Engineer: The site on the molybdenum-pterin-binding protein MopB is helical, with small alanines and a valine among lysine, arginine and glutamate side chains. How does a nanobody cover the nonpolar parts while accommodating both kinds of charge?

The target sequence is: MKSKVQFRLRIYRDESIAIGPGKIALLEAIAETGSISGAGRQLGMSYRRAWMLIDEMNRALASPAVNTATGGSHGGGTALTPVGEQLIKHYRAIESAARVAAAADISALTRLLAS

The starting nanobody is: QVQLVESGGGSVQAGGSLRLSCAASGSTSSIYVMAWFRQAPGKGREGVAVISSGAYYADAVKGRFTISQDNAKNTLYLQMNSLKPEDTAMYYCAALTFVRRRGGGSTYPSYDYWGQGTQVTVSS

The two are predicted to dock like this:
């Protein structure tokens, strides 16, 4: 038997997901590609959906995660703010910590799966 | 690119201590999580300790092992006290980096970079 364990941490603000795997993946893709359009292509999502996720995320934060003022018109020159970088770093650090610290419980849980 | 090189492994009797080191070189400013893993013969690779904003340990080593790092020297350490025969394994250093994320998924335990490992052998 072979199982795959994936953590999908979601942090809510009111009734919406403020921080979650989709938004973190988008931030990572922006860091890799340098633009919202590049990130959208990498993730297989429309430019409009990527902008919607950024807007939701920025409204949920005390300071924006993505700085779009560079370039002036279309996506080129997009950069993460220090807040955007901290979101990624803490989110992925939480996953790494959980896998190590809870490995025994994860193993116990996966042993309940059918062979 | 980041390169990780472990050292400090060896043979020791049960109850003894060892200190492992992992020297990081290359684009080390992008590293934000470092970890120790181990693999015993015939078993899968398992996490031992992780350091980021805090330090976290597998149950089997908690209280006996301490992970630490010296950022000035780009070096990760694992202090291993009260060693048991069950701690016998190849020990690996691993790093997560911010700038180069492959695939964007969170399907771990995959880390971006790994060392070649250092052997620890604990005899009865």
């Amino acid at each position: 038997m072979k199982s795959k364990v994936q953590f999908r941490l979601r942090i809510y603000r009111d009734e919406s997901i403020a921080i979650g795997p989709g938004k973190i993946a988008l931030l990572e893709a922006i860091a890799e590609t340098g633009s919202i359009s590049g990130a959208g292509r990498q993730l297989g999502m429309s430019y409009r959906r990527a902008w919607m996720l950024i807007d939701e995320m920025n409204r949920a934060l005390a300071s924006p995660a993505v700085n779009t003022a560079t370039g002036g018109s279309h996506g080129g020159g997009t950069a993460l703010t220090p807040v955007g970088e901290q979101l990624i770093k803490h989110y992925r650090a939480i996953e790494s910590a959980a896998r190590v610290a809870a490995a025994a419980d994860i193993s116990a849980l996966t042993r309940l799966l059918a062979s | 690119q980041v390169q990780l090189v472990e050292s400090g492994g060896g043979s020791v009797q049960a109850g003894g201590s060892l200190r492992l080191s992992c020297a990081a070189s290359g684009s080390t400013s992008s590293i934000y999580v470092m970890a120790w893993f181990r693999q015993a013969p015939g078993k899968g690779r398992e996490g031992v300790a992780v350091i980021s904003s805090g330090a976290y340990y597998a149950d089997a080593v908690k209280g006996r092992f301490t992970i630490s790092q010296d950022n000035a020297k780009n070096t990760l350490y694992l202090q291993m006290n009260s060693l048991k025969p069950e701690d016998t394994a190849m020990y690996y250093c691993a790093a997560l980096t911010f700038v180069r994320r492959r695939g964007g998924g969170s399907t771990y335990p995959s880390y971006d970079y790994w060392g070649q490992g250092t052997q620890v052998t604990v005899s009865s």

Analyst: Every structure and binding effect here, however plausible, is computed rather than measured. Numbering runs sequentially along each chain, without an antibody scheme.

Engineer: Take Y56K/D59H/R100H. In the binder's CDR2, Tyr56 rests on target Ala97 and Asp59 grazes target Ala101 and Ala104; CDR3's Arg100 brushes target Glu32. Is it predicted to give tighter binding, and so worth synthesizing?

Analyst: No, it is predicted to bind far worse, and no reliable pose emerges. Losing the aromatic cover over Ala97 could contribute.

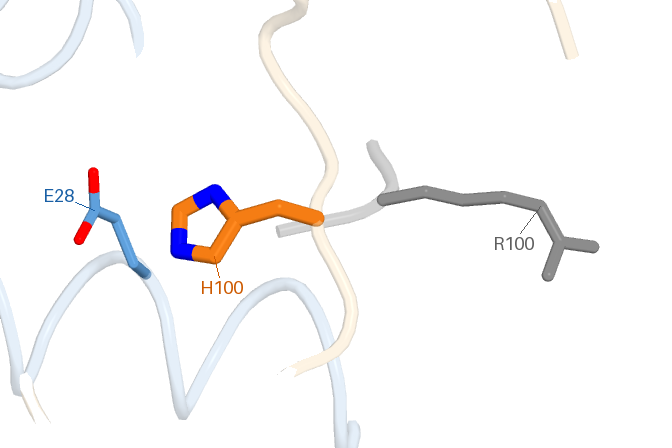
R100H near target Glu28, with the old side chain gray, the new one orange and target residues blue. These views use one predicted model apiece and draw its polar contacts as dashes; the description keeps to bonds found in a majority of the models.

Engineer: Does V50F/F98N/R102N sacrifice predicted binding strength? CDR2's Val50 lies against target Ser96 and Val100. In CDR3, Phe98 touches target Ala31, Leu80, Glu85, Ile88 and Lys89, and Arg102 skims target Glu32.

Analyst: Yes, predicted strength drops sharply, with no credible placement. Phenylalanine may be too bulky for valine's space, though the mutations aren't separated.

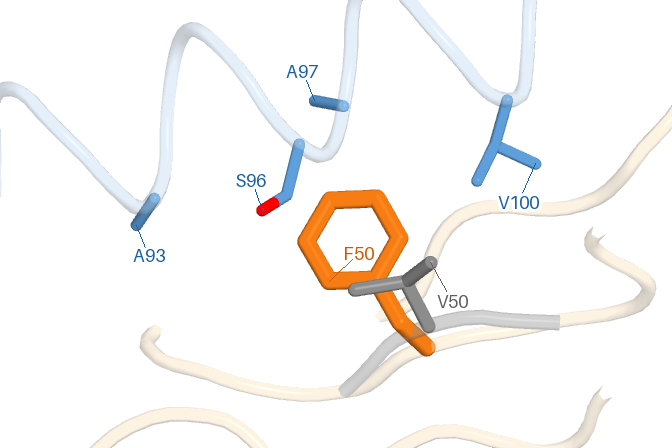
V50F with target Ala93, Ser96, Ala97 and Val100.

Engineer: Would F98N/R101H/T107E, all in CDR3, hurt the modelled grip? Besides Phe98's patch, Arg101 grazes target Glu32, while Thr107 has no lasting contact.

Analyst: No, predicted binding holds about steady. None of the new residues keeps a contact, and binder Leu96 replaces Tyr32 against target Arg92. Phe98 seems surprisingly dispensable, which casts suspicion on V50F or R102N in the previous variant.

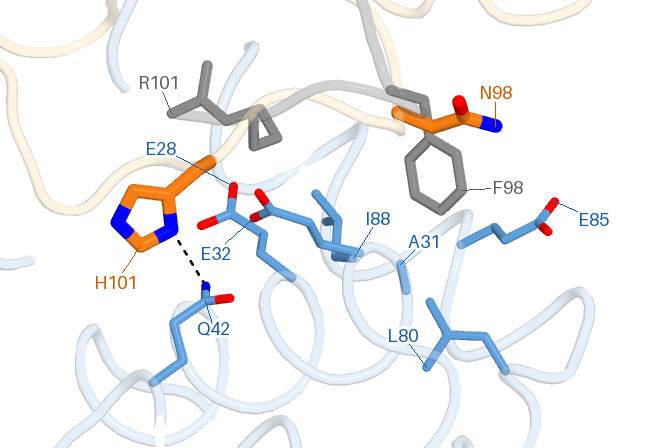
F98N and R101H with target Glu28, Ala31, Glu32, Gln42, Leu80, Glu85 and Ile88.

Engineer: Determine whether computed binding rises after G104H/T107Y. Neither CDR3 residue touches the target consistently.

Analyst: No, it stays about flat in the prediction. His104 finds no partner and Tyr107 only brushes target Gln6, so the added bulk probably buries little.

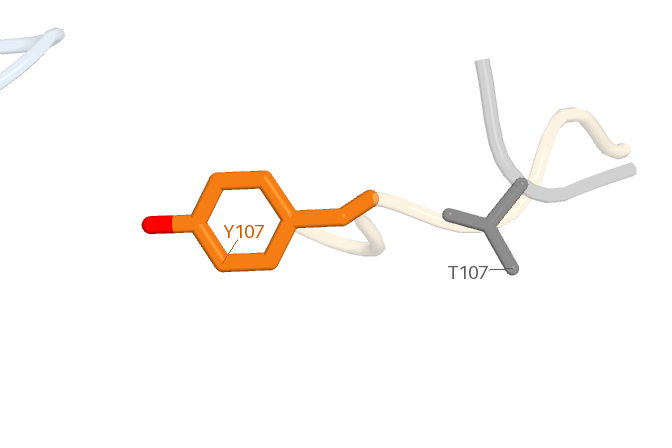
T107Y, with the old binder laid onto the new pose and no target residue close enough to draw.

Engineer: How would V33T/Y57W change engagement? CDR1's Val33 sits on target Ala93, and CDR2's Tyr57 skims target Val100 and Ala101.

Analyst: It weakens modelled engagement, although binder Val50 gains target Ala97. Thr33 merely grazes target Ala93 and Ser96, and Trp57 adds no contact. A hydroxyl may suit the alanine's nonpolar surface less than valine's methyl does.

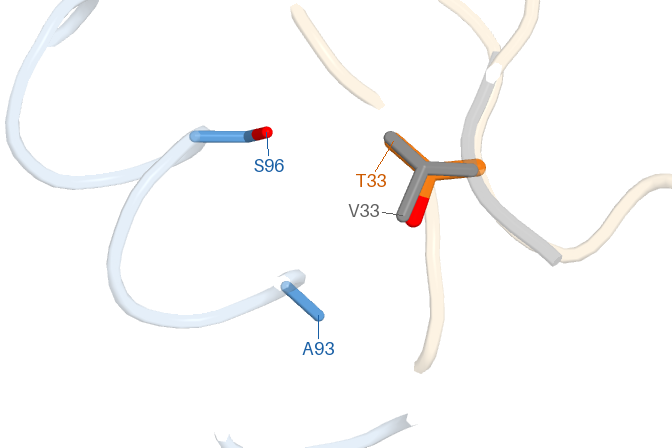
V33T with target Ala93 and Ser96.

Engineer: Is Y32E/R100Y worth making? CDR1's Tyr32 leans on target Lys89 and Arg92, and Arg100 lightly touches target Glu32.

Analyst: No, it is predicted to bind far worse, without a trustworthy pose. Glutamate looks complementary to those basic residues, but their long carbon chains may prefer a ring. R100Y could equally be responsible.

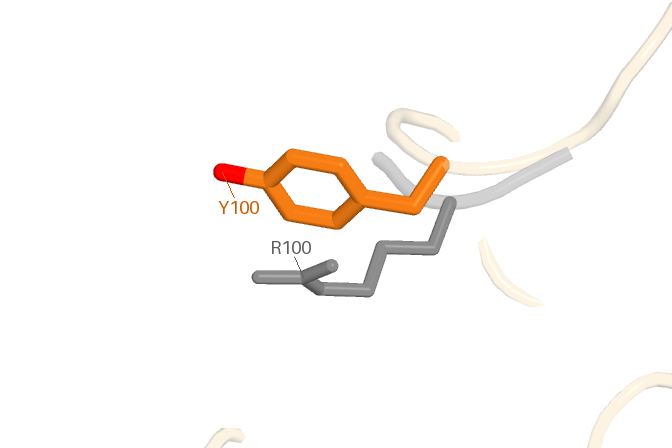
R100Y, with no target residue close enough to draw.

Engineer: Is Y32F/V33I expected to cost strength? These residues cover target Lys89 and Arg92, and Ala93, respectively.

Analyst: No, predicted strength is preserved. Phe32 meets target Ile88 and Lys89, Ile33 covers target Arg92 and Ala93, and binder Phe98 loses Lys89. Nonpolar contact seems simply to be redistributed.

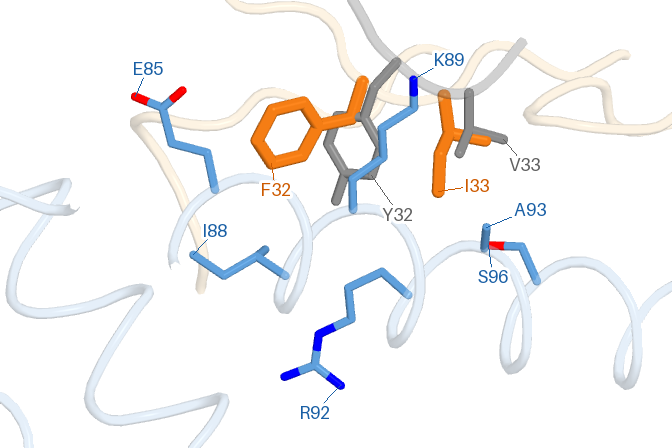
Y32F and V33I with target Glu85, Ile88, Lys89, Arg92, Ala93 and Ser96.

Engineer: Would Y32R/G104P/Y111F hurt the predicted grip? Tyr32 lies on target Lys89 and Arg92; in CDR3, Gly104 is free and Tyr111 grazes target Ser96.

Analyst: Yes, it is expected to weaken binding. Phe111 settles on Ser96 and Pro104 stays free, while Arg32 takes target Ile88 and Lys89 and binder Phe98 loses both. That displacement, or a positive charge beside lysine, may be the cost.

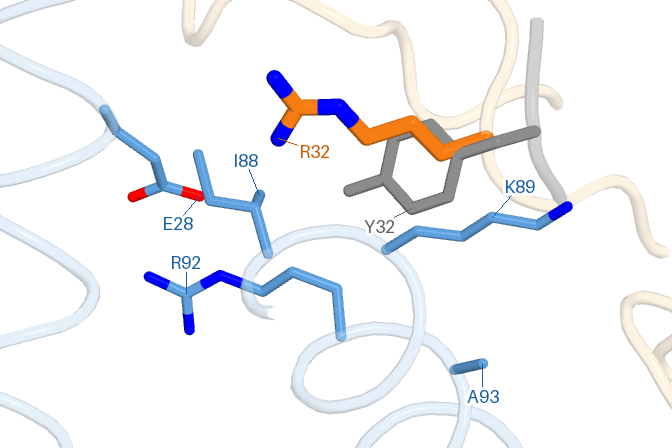
Y32R with target Glu28, Ile88, Lys89, Arg92 and Ala93.

Engineer: Does modelled binding rise after A58T/S110D? CDR2's Ala58 just reaches target Val100, and CDR3's Ser110 has no stable contact.

Analyst: Yes, predicted binding rises, making this the best design so far and the base for what follows. Thr58 packs against Val100 while Asp110 has no steady partner. Threonine's extra bulk plausibly fills a gap, though neither mutation appears alone.

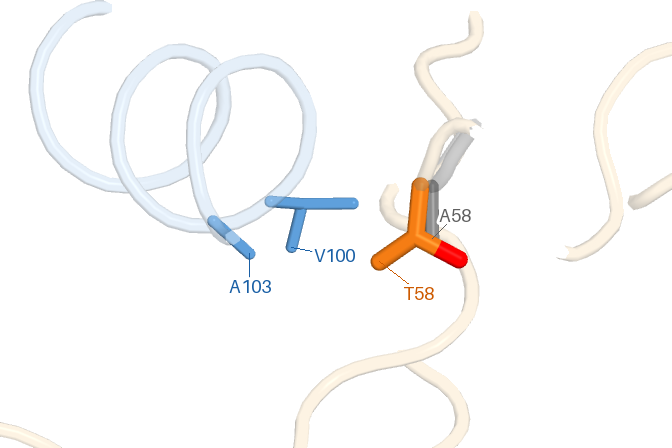
A58T with target Val100 and Ala103.

Engineer: How would Y32F/R102P change engagement? Tyr32 rests on target Lys89 and Arg92, and Arg102 brushes target Glu32.

Analyst: Computed engagement is essentially unchanged. Both replacements keep those contacts, suggesting that neither the tyrosine hydroxyl nor this arginine's charge matters much here.

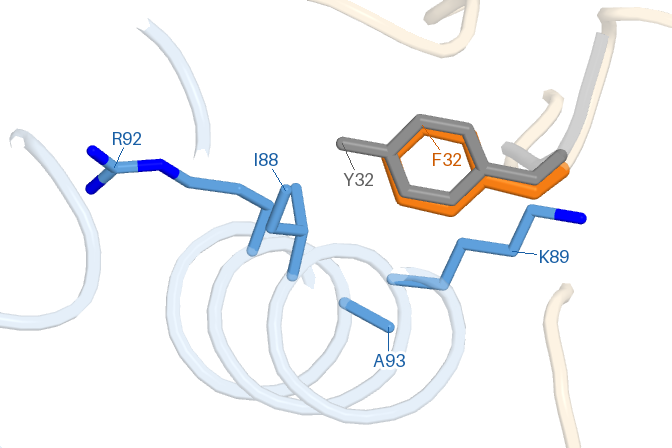
Y32F with target Ile88, Lys89, Arg92 and Ala93.

Engineer: Is Y56W/R100I/S106L worth synthesizing? Tyr56 covers target Ala97, while CDR3's Arg100 and Ser106 currently hold no contact.

Analyst: No, it is predicted to bind worse. Trp56 keeps Ala97, Ile100 grazes target Glu28 and Glu32, and Leu106 has no steady partner. Binder Thr58 loses its packing on target Val100, perhaps disturbed by the larger ring nearby.

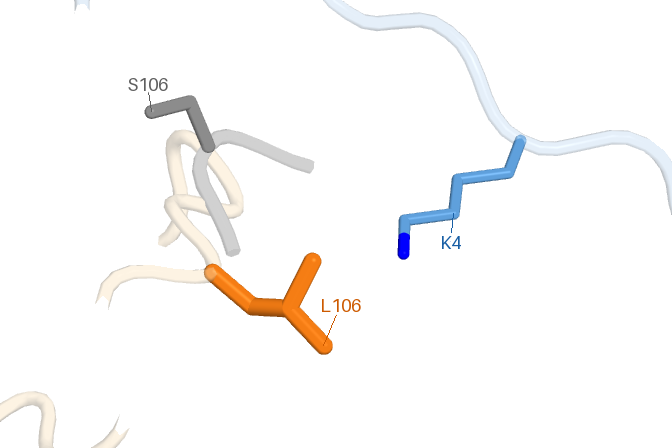
S106L near target Lys4, with the old binder laid onto the new pose.

Engineer: Does Y56R/L96V/R100Y sacrifice computed strength? Tyr56 sits on target Ala97, CDR3's Leu96 skims target Arg92 and Ser96, and Arg100 is unengaged.

Analyst: Yes, heavily in the prediction, and no dependable pose remains. As with lysine, a charge at binder position 56 may suit alanine poorly, but both variants also replace Arg100.

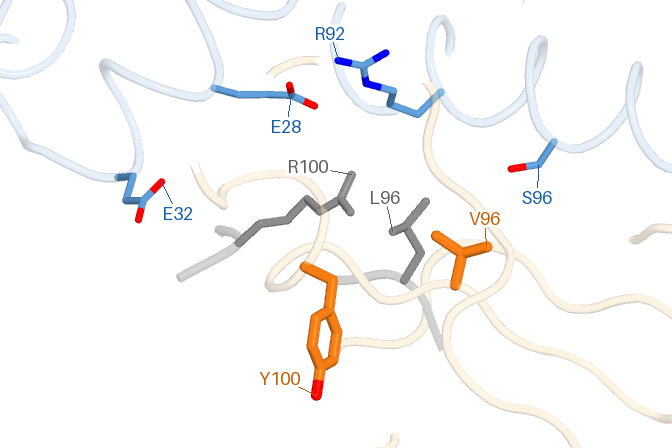
R100Y and L96V with target Glu28, Glu32, Arg92 and Ser96.

Engineer: Is Y32Q/Y108D expected to hurt the grip? Tyr32 touches target Lys89 and Arg92, and CDR3's Tyr108 now only grazes target Arg99.

Analyst: Yes, modelled binding weakens. The pose shifts, Gln32 keeps only Lys89, and Asp108 makes no lasting contact. Glutamine may offer too little flat surface to span both basic side chains.

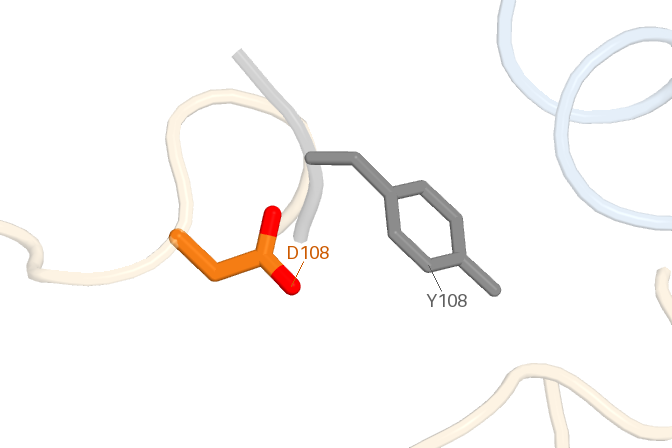
Y108D, with the old binder laid onto the new pose and no target residue close enough to draw.

Engineer: Determine whether modelled binding rises after Y57W/L96F. Tyr57 brushes target Val100 and Ala101, and Leu96 brushes target Arg92 and Ser96.

Analyst: No, predicted binding falls steeply, with no convincing pose. Larger rings may crowd these positions. Y57W also features in an earlier loss, so L96F can't take sole blame.

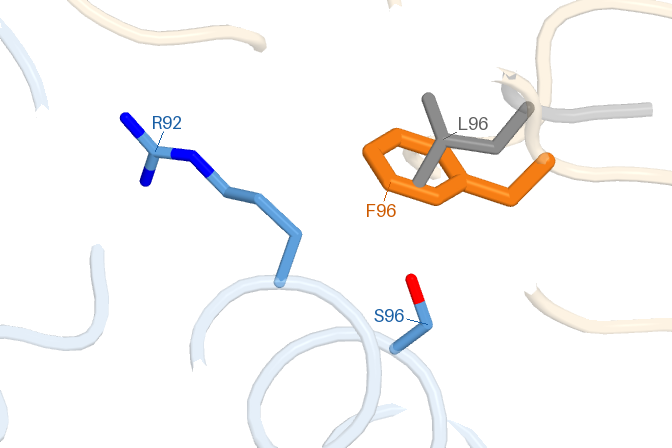
L96F with target Arg92 and Ser96.

Engineer: How would Y32F/L96E change engagement? Tyr32 lies against target Lys89 and Arg92, with Leu96 lightly touching target Arg92 and Ser96.

Analyst: It greatly weakens predicted engagement. Phe32 keeps its contacts and Glu96 hydrogen-bonds to target Ser96, but binder Phe98 loses target Ala31 and Leu80. Since Y32F seems tolerated elsewhere, I suspect the new acid, possibly repelled by target Glu95.

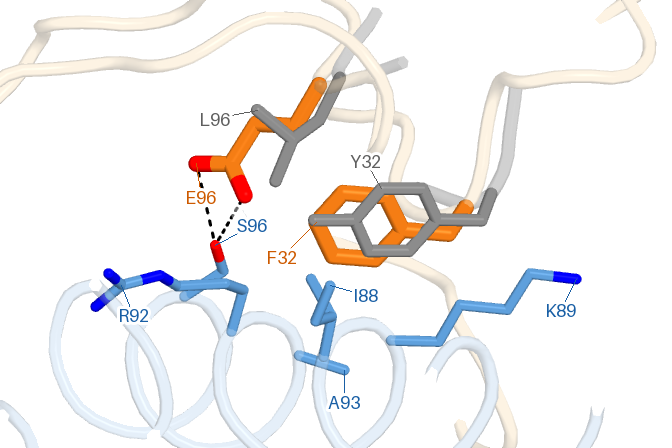
Y32F and L96E with target Ile88, Lys89, Arg92, Ala93 and Ser96.

Engineer: Is Y32F/L96R, replacing the same residues with the same contacts, worth making?

Analyst: Yes, likely so: predicted binding improves, and it becomes the best design so far. Phe32 again keeps its contacts. Arg96 hydrogen-bonds to target Ser96 and forms a salt bridge with target Glu95, despite lying near positive target Arg92. Only position 96 differs from the previous variant, and both residues there bond to the serine, so charge probably decides.

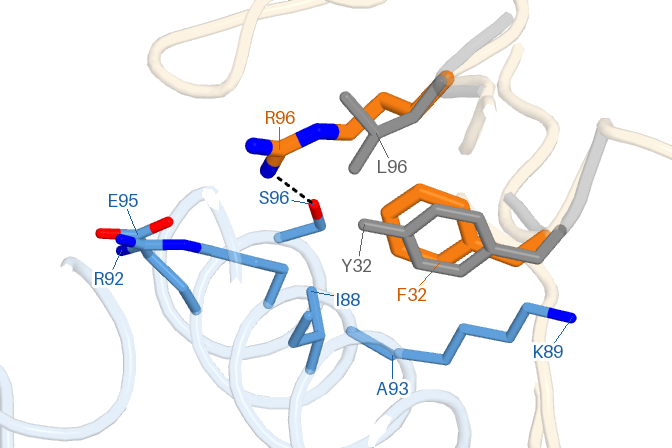
Y32F and L96R with target Ile88, Lys89, Arg92, Ala93, Glu95 and Ser96.

Engineer: Does S52Y/F98L/Y108H give up modelled strength? CDR2's Ser52 grazes target Ala93, Phe98 covers target Ala31, Glu85, Ile88 and Lys89, and Tyr108 skims target Arg92 and Glu95.

Analyst: No, predicted strength improves, so this is now the best design so far. Tyr52 packs against target Lys89, His90 and Ala93, hydrogen-bonding to His90's side chain and backbone. Leu98 keeps Phe98's partners except Ala31, and His108 brushes target Arg99.

The pose shifts too. Binder Val99 gains target Ala31 and Glu32, binder Arg96 gains a salt bridge to target Glu28 but loses its Ser96 bond, and binder Arg100 loses a salt bridge to target Glu85. Tyrosine's longer reach is an attractive explanation, but nothing isolates it.

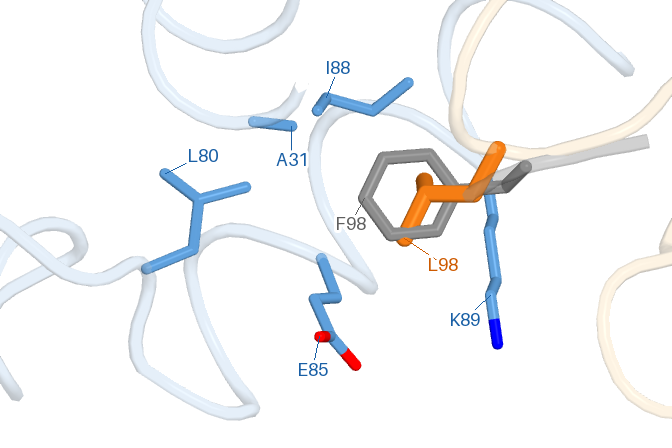
F98L with target Ala31, Leu80, Glu85, Ile88 and Lys89.

Engineer: Would V50S/D110E hurt the computed grip? Val50 contacts target Ser96 and Val100, and Asp110 now forms a salt bridge with target Arg99, close to negative target Glu95.

Analyst: Yes, predicted binding is far weaker, and the pose becomes unreliable. Serine may leave a nonpolar gap, or the longer acid may sit badly between those charges.

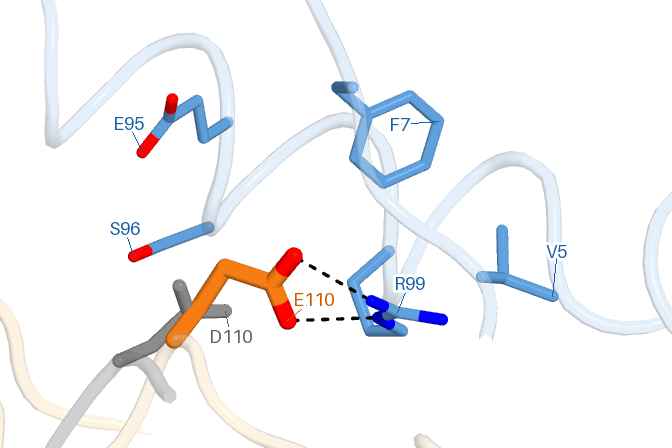
D110E with target Val5, Phe7, Glu95, Ser96 and Arg99.

Engineer: Does predicted binding rise after T58I/H108E? Thr58 rests on target Val100, and His108 grazes target Arg99.

Analyst: No, it stays about flat in the model, so neither mutation is kept. Both contacts persist, suggesting that position 58 needs a branched shape more than a hydroxyl, and that position 108 is peripheral.

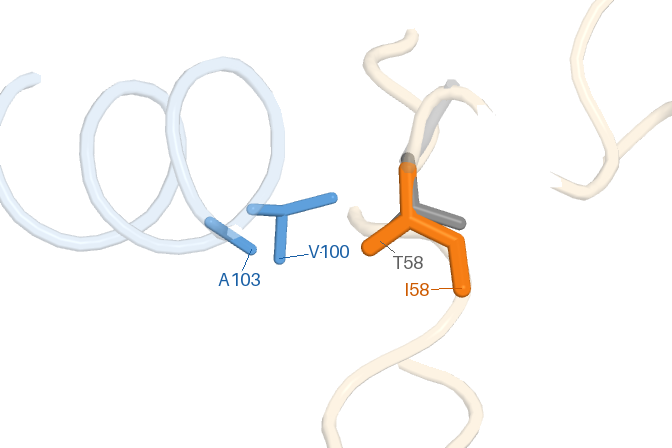
T58I with target Val100 and Ala103.

Engineer: Which design is best overall, and what does this target want?

Analyst: The best carries Y32F/S52Y/A58T/L96R/F98L/Y108H/S110D. It is predicted to bind far better than the start, with a confidently modelled interface.

Its sequence is: QVQLVESGGGSVQAGGSLRLSCAASGSTSSIFVMAWFRQAPGKGREGVAVIYSGAYYTDAVKGRFTISQDNAKNTLYLQMNSLKPEDTAMYYCAARTLVRRRGGGSTHPDYDYWGQGTQVTVSS

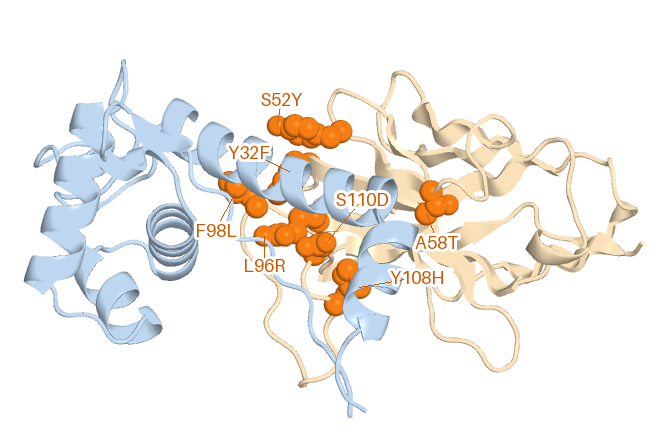
The final complex, with the target pale blue, the binder pale orange and side chains that differ from the start as orange spheres.

Analyst: The predictions favor close nonpolar packing along the helix: binder Val33 on target Ala93, Val50 on target Ser96 and Val100, Tyr56 on target Ala97, and threonine or isoleucine at 58 on target Val100. They favor an aromatic ring at binder position 32 across target Lys89 and Arg92, and Tyr52 hydrogen-bonding to target His90.

In CDR3, they favor Leu98 and Val99 for packing, with salt bridges from binder Arg96 to target Glu28, Arg102 to target Glu32, and Asp110 to target Arg99. Of these charges, Arg96 has the clearest support.

They argue against an acid at binder position 96. More tentatively, since the mutations come in groups, they disfavor polar or charged replacements at 32, 33 and 56, a much larger or a polar residue at 50, tryptophan at 56 or 57, and replacing Arg100.